Client: What is the starting design, and how does it sit?

Consultant: It is a nanobody against an S9 family serine peptidase from Ligilactobacillus equi.

Target: MGDKMITIQTKEIMGLPFLEVVKPELKQTAAPLVVFYHGWTGCKEEVLGQALEIAKHNIRVLLPDALYHGDRQDGQVESHQLEFWQIVVNSVKEFPQLVQAYQEADLVTPKQIGVAGMSMGGITTNAIFTLYPWVDAAVCLEGTPQLMKFAHYLIENLPGDLNLDPAYIEEQISRLAVLDLSQQAKKIAGRPLHFWHGTADSTIPFEVTWDFYQDVKAFSYGRNVTFTAKQGGVHKIKHETMVEMGQKFAEYFGK

Starting nanobody: QVQLQESGGGLVQAGDSLRLSCAASGRVSSGYLMGWFRQAPGKEREFVAASGDYTLYADSVKGRFTISRNNAKNTVYLQMNSLKPEDTAVYYCVAIDQSGVDAGGPLSAFGYWGQGTQVTVSS

The predicted pose of the binder on its target:
């Protein structure tokens, strides 16, 4: 019986399709829970490698499809590029329902709820961590907690022929404040939060995430915030980064 | 560059068995996660099974399907027992490089894909 096995089940809760990734011996047992969010244009199947590296540490992993992605596609996801923040906000709203379903089934070890994600999913991760103090730990891969600053960065890179009203844009960005951890950093509240980011990343600029880390690490509420800066790294996740994330959650949940 | 060639598909009755094979050519090391996705008509591709340092199974096939691998021949096998009509699909072999090369965006996460082999299970 030396086989190492993990099971993958497609599930849906209130219209939210997701994958459950867990060792078969834990399928009906309380275990730590991590929800992992994929990036822009991705889908839940594309992050099975990330899920595997967490699940091998006796953690249940859930992989939801973001709105308009994967099993929720209504065409090309790129046609929804102006809905980027609506997609993030939708995932934030759906997160408690997903966790509650597993809590009601007695499948979650108390106080062992984590959230993680890559790129857009990393932004979603920080928004969830900000809004829900009952999330016990988070790992952000090549995302950022500085939602408003990144929203301004995205505006600077929009095609100039869209003719968007600047006042309307600033109002939409201001609505992100409630989800922006940099606007309310004390909400970290000593909870573990780990960042991984390549120093040459220009898709989600390294400095936007690094500057946040530098600002919070000196305070007691930020004492458990950690950062791995990959020298020369671009906007790309290697297997070693997936392994690092799994080890962080194993540490956070005593595994 | 890796090329994957599936074989072993066919038409069978419910309850029958089939064994799929996927032979890889090119530079496929023991560090690759090799496995199978399937696609039924009008549906999205879904994960079936994969062999690496952990063996991964979709819950719907666990106990009925067994994945195995011959690294010397760069070949992965899917033994499919107790077949059901809902197993009807085109089965695609996949090889995903886990050996420390960069894994990026959606396309690189799946690695290399075969052309598929049809499995049809009649009631």
């Amino acid at each position: 019986m030396g086989d190492k096995m993990i099971t993958i089940q497609t599930k849906e809760i209130m219209g939210l399709p997701f994958l459950e990734v867990v060792k078969p011996e834990l399928k009906q047992t309380a275990a730590p829970l991590v929800v992992f969010y994929h990036g822009w244009t991705g889908c839940k199947e594309e992050v099975l490698g990330q899920a595997l590296e967490i699940a091998k540490h006796n953690i249940r992993v859930l992989l939801p499809d973001a709105l308009y992605h994967g099993d929720r596609q209504d065409g090309q996801v790129e046609s929804h590029q102006l809905e980027f923040w609506q997609i993030v906000v939708n995932s934030v709203k759906e997160f408690p329902q997903l966790v509650q379903a597993y809590q009601e089934a007695d499948l979650v070890t108390p106080k062992q709820i984590g959230v993680a994600g890559m790129s857009m999913g990393g932004i979603t991760t920080n928004a969830i961590f900000t809004l829900y103090p009952w999330v016990d730990a988070a790992v952000c891969l090549e995302g950022t907690p500085q939602l408003m600053k990144f929203a301004h960065y995205l505006i600077e890179n929009l095609p100039g022929d869209l003719n968007l009203d600047p006042a309307y844009i600033e109002e939409q960005i201001s609505r992100l404040a409630v989800l922006d951890l940099s606007q309310q950093a004390k909400k970290i509240a000593g909870r573990p939060l780990h960042f991984w980011h390549g120093t040459a990343d220009s898709t989600i600029p390294f400095e936007v995430t690094w500057d946040f880390y530098q600002d919070v690490k000196a305070f007691s509420y930020g004492r458990n915030v950690t950062f791995t800066a990959k020298q020369g790294g671009v906007h790309k996740i290697k297997h070693e980064t997936m392994v690092e994330m799994g080890q962080k959650f194993a540490e956070y949940f005593g595994k | 560059q890796v090329q994957l060639q599936e074989s072993g598909g066919g038409l069978v009755q419910a309850g029958d068995s089939l064994r799929l094979s996927c032979a890889a050519s090119g530079r496929v090391s023991s560090g690759y996660l090799m496995g199978w996705f399937r696609q039924a008509p009008g549906k999205e591709r879904e994960f079936v099974a994969a062999s690496g340092d952990y063996t991964l199974y979709a819950d719907s096939v666990k106990g009925r399907f067994t994945i195995s691998r011959n690294n010397a021949k760069n070949t992965v096998y899917l033994q499919m027992n107790s077949l059901k009509p809902e197993d009807t699909a085109v089965y695609y072999c996949v090889a995903i490089d886990q050996s420390g090369v960069d894994a990026g965006g959606p396309l690189s996460a799946f690695g290399y894909w075969g052309q598929g082999t049809q499995v049809t299970v009649s009631s």

Numbering is sequential along each chain. Every structure and outcome here is computed, with nothing measured at the bench.

The nanobody's CDR2 runs along a target strand, with Thr55, Tyr57 and Asp59 hydrogen bonding backbone to backbone across the target's Lys4, Ile6 and Ile8. Binder Tyr54, Leu56 and Phe47 pack between that strand and the helix carrying Leu48, Leu52 and Lys56, and binder Asp53 forms a salt bridge with Lys56. Binder Phe37 and Phe110 rest against the target's Glu45 and Glu46.

Client: Is Asp59Pro, in CDR2, tolerated without loss of affinity?

Consultant: No, predicted affinity falls sharply. Asp59 pairs with the backbone of target Ile8 and leans on Gln9, whereas the mutant has no reliable placement. Proline lacks an amide hydrogen and restricts the backbone, which probably disrupts the strand pairing.

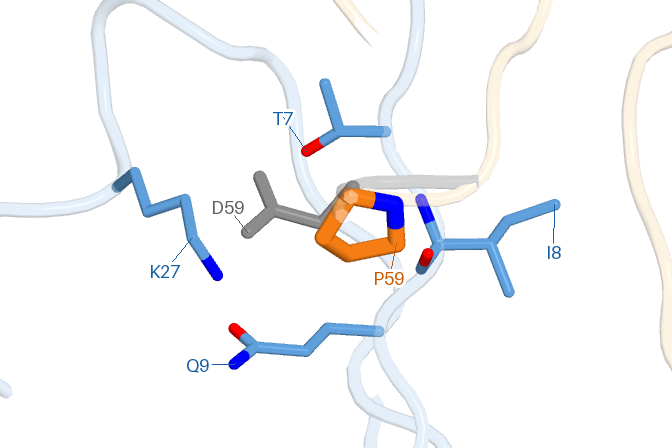
Asp59Pro overlaid on the earlier pose near target Thr7, Ile8 and Gln9, with the old side chain gray, the new orange and target residues blue. In every panel, a dashed line is a polar contact in that particular model; the text follows the consensus of the predictions, so the two can differ.

Client: Is Leu107Asn, in CDR3, a gain-of-affinity substitution?

Consultant: Yes, predicted affinity improves greatly, and this becomes the parent sequence. Neither residue touches the target consistently, so contacts don't explain it. A polar side chain may suit the loop's shape or exposure better.

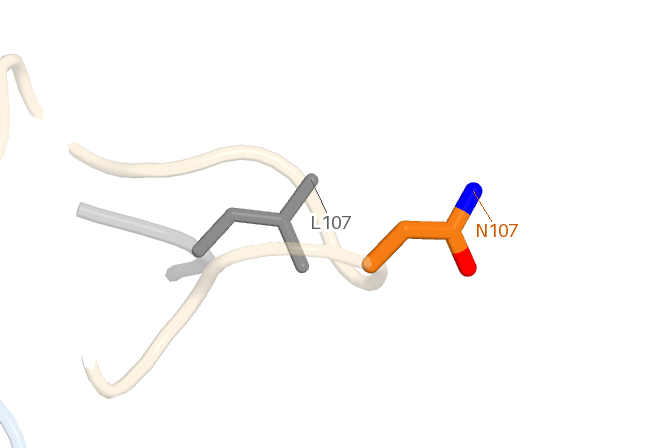
Leu107Asn, with the old binder overlaid on the new pose and no target residue close enough to draw.

Client: Is the Ser99Gly mutant a poorer binder than that parent?

Consultant: No, it is predicted to bind better, and we carry it forward. This CDR3 position grazes target Ile237, His239 and Met242 either way, trading a light touch on Lys236 for one on Lys238. Glycine's flexibility may help the loop settle.

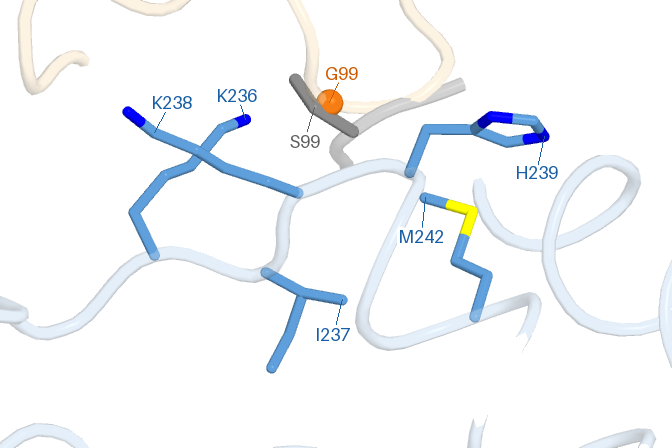
Ser99Gly near target Lys236, Ile237, Lys238, His239 and Met242.

Client: Thr55Ser + Asp59Gly + Gly99His + Asn107Gly: keep or toss?

Consultant: Toss; modelled binding worsens. Ser55 and Gly59 keep their backbone bonds, but the packing on target Gln9 goes. His99 only brushes the target, and position 107 loses a faint contact with Glu46. The pose shifts, adding packing on target Lys23 and Met242 but putting binder Asp53 near the like-charged Glu53. No single substitution can be blamed.

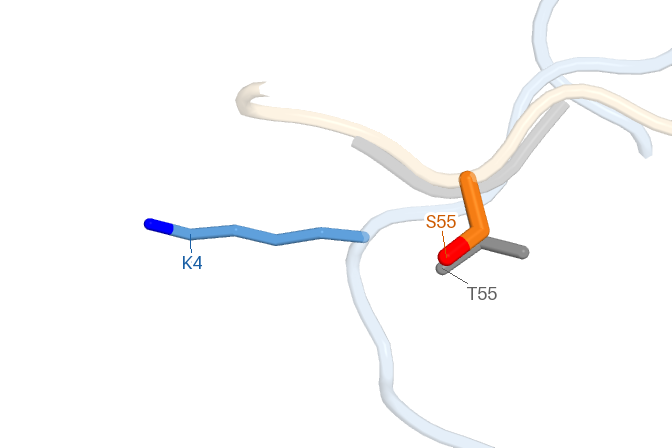
Thr55Ser, one of the substitutions, beside target Lys4.

Client: Up, down or flat: binding after Ser108Met in CDR3?

Consultant: Down, by prediction. Serine just reaches target Glu46, while methionine finds no lasting partner. That small change explains little, though a long hydrophobic side chain left exposed could be a cost.

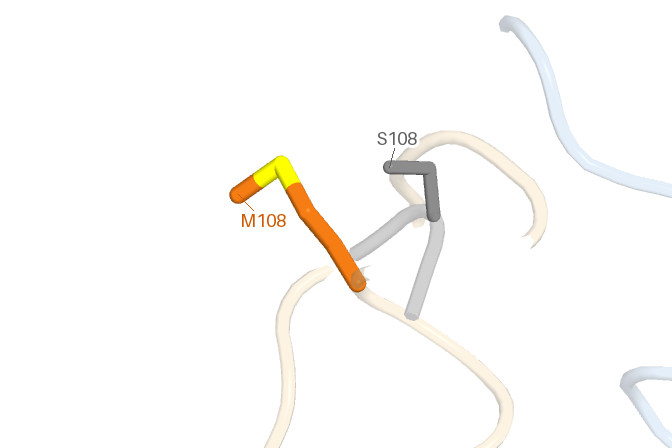
Ser108Met, with the old binder overlaid on the new pose and no target residue within drawing range.

Client: Is Tyr57Phe bad news for binding?

Consultant: No, the prediction is neutral, so the parent sequence stands. Phenylalanine keeps the packing on target Met5 and the backbone bonds to Ile6 and Ile8. A hydrogen bond to Thr7 disappears, as does binder Lys62's contact with Met5. The hydroxyl seems dispensable.

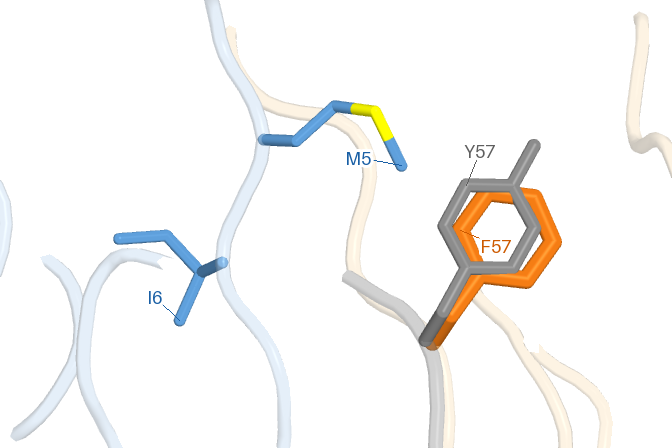
Tyr57Phe beside target Met5 and Ile6.

Client: Is Ser108Gly tolerated?

Consultant: Yes, with predicted affinity about unchanged, and we keep serine. Glycine gives up the touch on target Glu46 just as methionine does, which suggests methionine's trouble is its bulk or greasiness.

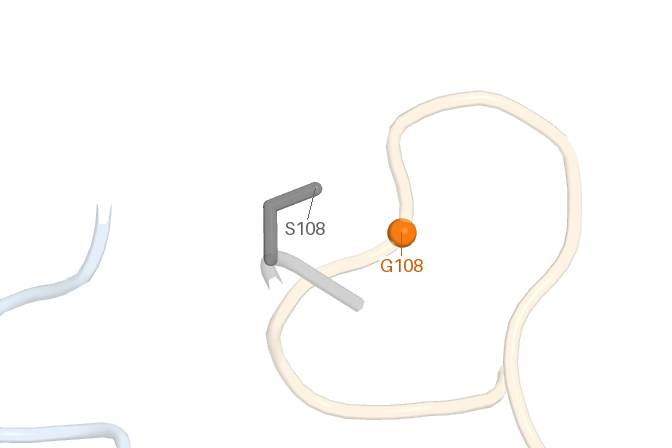
Ser108Gly, with the old binder overlaid on the new pose and no target residue near enough to show.

Client: Does Ala109Lys, next door, gain affinity?

Consultant: No, computed affinity is much the same, so it isn't adopted. Lysine could pair with target Glu46, but like alanine it only skims that residue and forms no salt bridge.

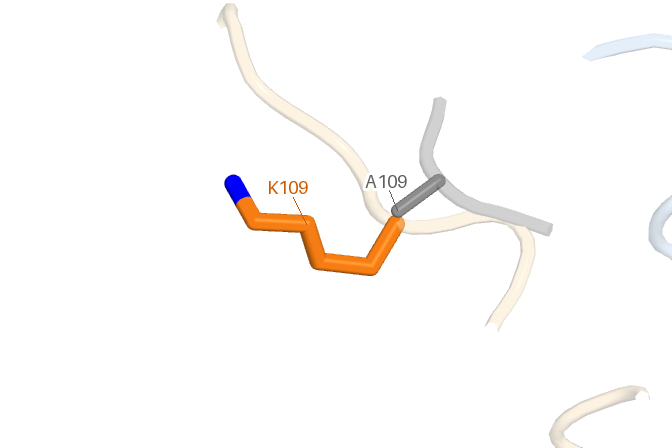
Ala109Lys, with no target residue close enough to draw.

Client: Is the Leu56Trp mutant a poorer binder?

Consultant: Yes, far poorer in the prediction. Leu56 nestles against target Ile8 and Leu52, and with tryptophan no convincing complex emerges. The large ring probably cannot fit between strand and helix.

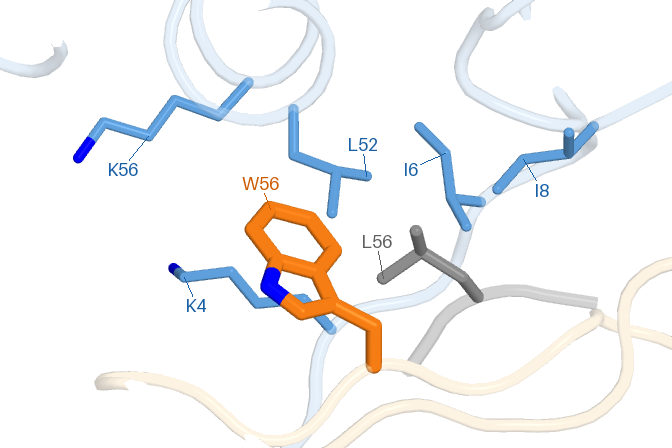
Leu56Trp among target Lys4, Ile6, Ile8, Leu52 and Lys56.

Client: Keep or toss Tyr54Phe + Tyr57Gly + Asp102Met + Phe110Leu?

Consultant: Toss; predicted binding weakens. Positions 54 and 57 both lose target Met5, as does binder Lys62, although Thr55 picks it up. Met102 packs on Glu46 where aspartate met Lys236, and Leu110 keeps Glu46 but loses Cys43 and Glu45. The salt bridge from binder Asp53 to Lys56 also breaks. Thinner aromatic packing is a plausible cause, but the effects can't be separated.

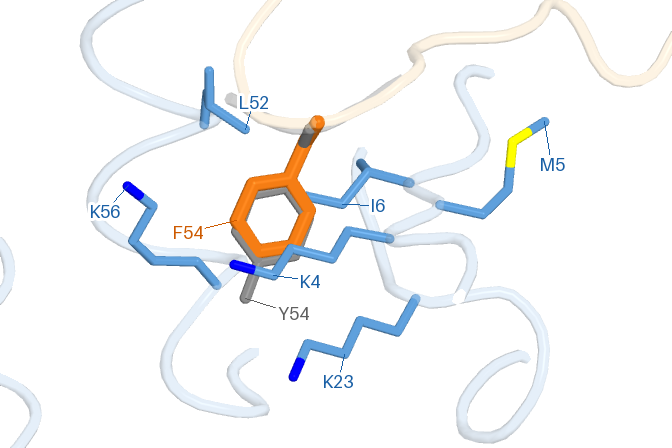
Tyr54Phe, one of the substitutions, among target Lys4, Met5, Ile6, Lys23, Leu52 and Lys56.

Client: Which way does binding go after Leu56His?

Consultant: Steeply down, as modelled. Leucine's fit against target Ile8 and Leu52 again gives way to an uncertain pose. Histidine is smaller than tryptophan, so size may be only part of the story: this hydrophobic spot seems to prefer an aliphatic side chain to rings with polar atoms.

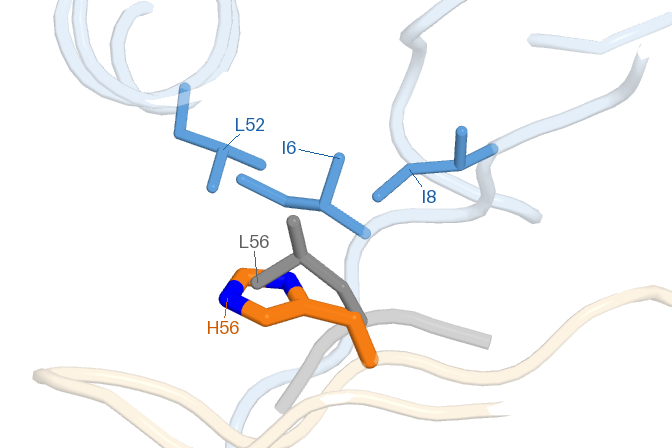
Leu56His beside target Ile6, Ile8 and Leu52.

Client: Is Leu33Met + Gln98Met + Val101Pro + Ala109Arg bad news?

Consultant: No, good news: predicted binding rises, and this is the new parent sequence. Met33 in CDR1 now just reaches target Leu52. In CDR3, Met98 packs on Gly49, giving up glutamine's backbone bond and packing with His239, while Pro101 meets Met118 where valine had no stable contact. Arg109 merely grazes Glu46, as alanine did, and binder Asp53 loses its bridge to Lys56. The new nonpolar packing may be responsible, but the credit belongs to the set.

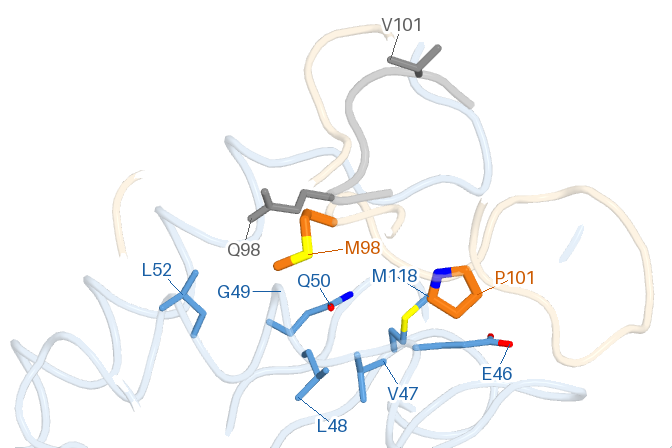
Gln98Met and Val101Pro near target Glu46, Leu48, Gly49, Gln50, Leu52 and Met118.

Client: Is Gly105Ser tolerated without losing affinity?

Consultant: Yes, predicted affinity holds level, and the parent stays. Neither residue at this CDR3 position engages the target steadily, so a small polar side chain apparently makes little difference.

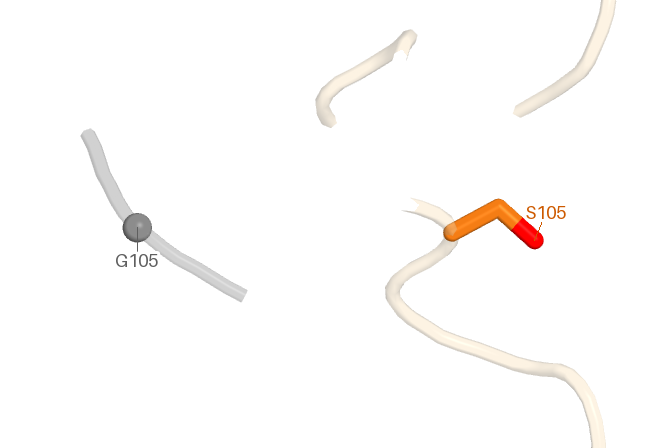
Gly105Ser, with the old binder overlaid on the new pose and no target residue close enough to show.

Client: Is Thr55Glu a gain in affinity?

Consultant: No, it is predicted to be equivalent, and threonine stays. Both residues bond to target Lys4 and Ile6 through the backbone, and glutamate adds no salt bridge. The main chain seems to do the work here.

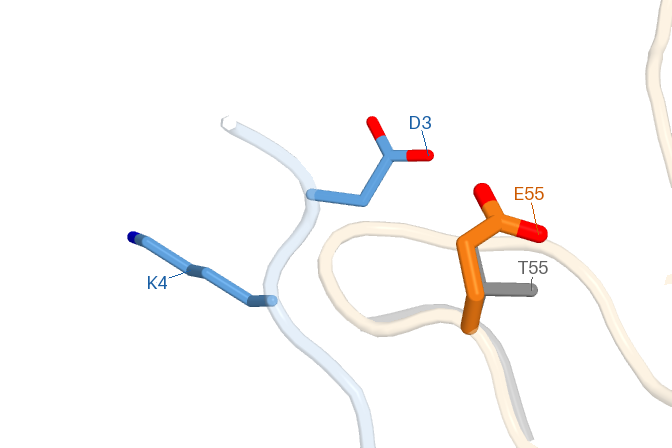
Thr55Glu near target Asp3 and Lys4.

Client: Does Thr55Met + Pro101Ala + Ser108Gly + Gly111Ala make a poorer binder?

Consultant: Yes, a much poorer one by prediction. Met55 keeps the backbone bonds, Gly108 gains a faint touch on target Glu46, and position 111 stays clear of the target. Ala101 loses proline's packing on Met118. That loss is a reasonable suspect, but it isn't isolated, and replacing Gly111 could also strain CDR3.

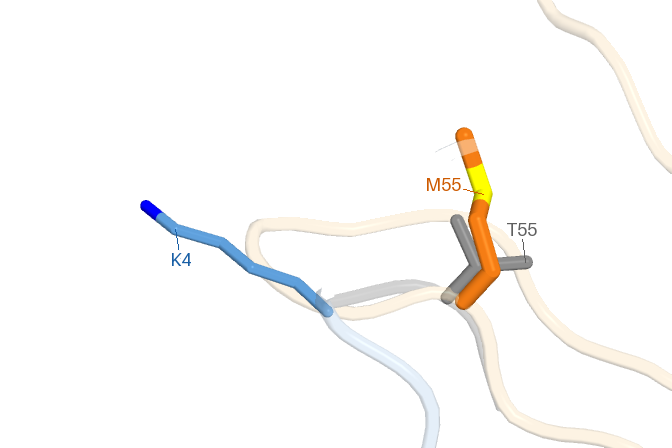
Thr55Met, one of the substitutions, beside target Lys4.

Client: Tyr54Gly: keep or toss?

Consultant: Toss; computed binding is far worse. Tyrosine lies against target Lys4, Ile6, Leu52 and Lys56, while glycine retains only a trace of contact with Lys4. Binder Asp53 regains its bridge to Lys56 but also nears the like-charged Glu53. The ring probably ties strand and helix together in a way the salt bridge cannot replace.

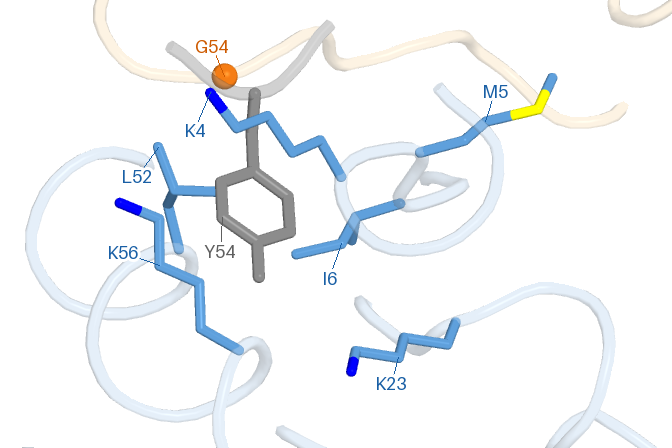
Tyr54Gly among target Lys4, Met5, Ile6, Lys23, Leu52 and Lys56.

Client: Up, down or flat after Gly100His?

Consultant: Down, in the prediction. This CDR3 glycine sits lightly against target Glu46, Gln50, Ile237 and Met242, whereas histidine only brushes Lys238. A ring may keep the loop from tucking in.

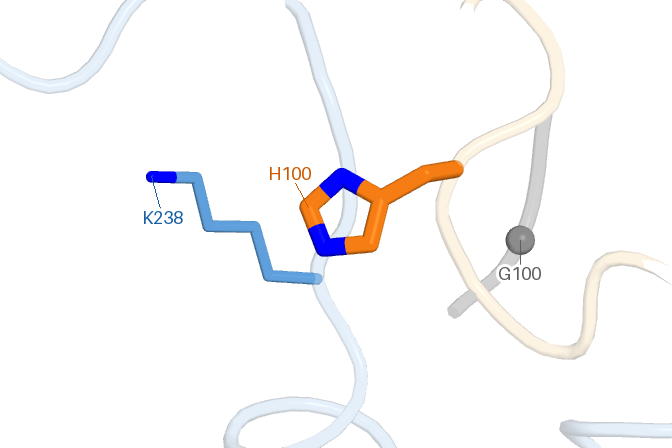
Gly100His near target Lys238, with the old binder overlaid on the new pose.

Client: Which design comes out best overall?

Consultant: The one carrying Leu33Met + Gln98Met + Ser99Gly + Val101Pro + Leu107Asn + Ala109Arg. It is predicted to bind far better than the start, with a confidently modelled interface.

Final nanobody: QVQLQESGGGLVQAGDSLRLSCAASGRVSSGYMMGWFRQAPGKEREFVAASGDYTLYADSVKGRFTISRNNAKNTVYLQMNSLKPEDTAVYYCVAIDMGGPDAGGPNSRFGYWGQGTQVTVSS

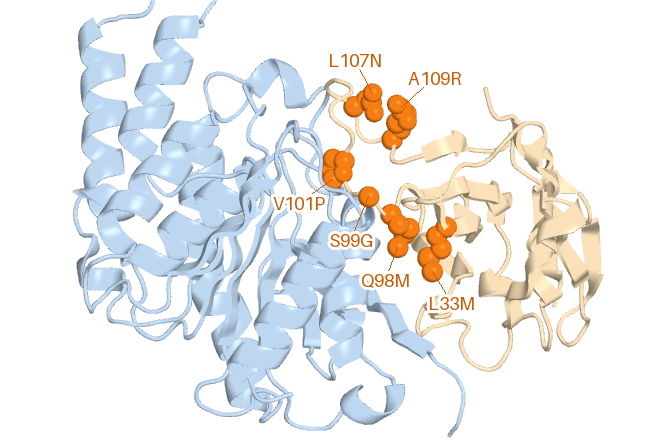
The whole final complex, with the target pale blue, the binder pale orange and side chains that differ from the start as orange spheres.

Client: So what does this target want from a binder?

Consultant: The predictions favor a CDR2 backbone paired with target Lys4, Ile6 and Ile8. Binder position 55 accepts threonine or glutamate, and 57 tyrosine or phenylalanine. The hydrophobic patch of target Ile6, Ile8 and Leu52 appears to want a large aromatic at binder 54 and leucine at 56. Binder Phe47 covers Ile8 and Leu48, while Phe37 and Phe110 cover Glu45 and Glu46.

In CDR3, they favor glycines at 99 and 100, asparagine over leucine at 107 and a small residue at 108. Met98 on target Gly49 and Pro101 on Met118 look useful, though they are supported only in combination. Binder Asp53 and Asp102 finish in salt bridges with Lys4 and Lys236, but adding charge alone at 55 or 109 brings no predicted gain.

They argue against proline at binder 59, tryptophan or histidine at 56, stripping the ring from 54, and bulky side chains at 100 or 108.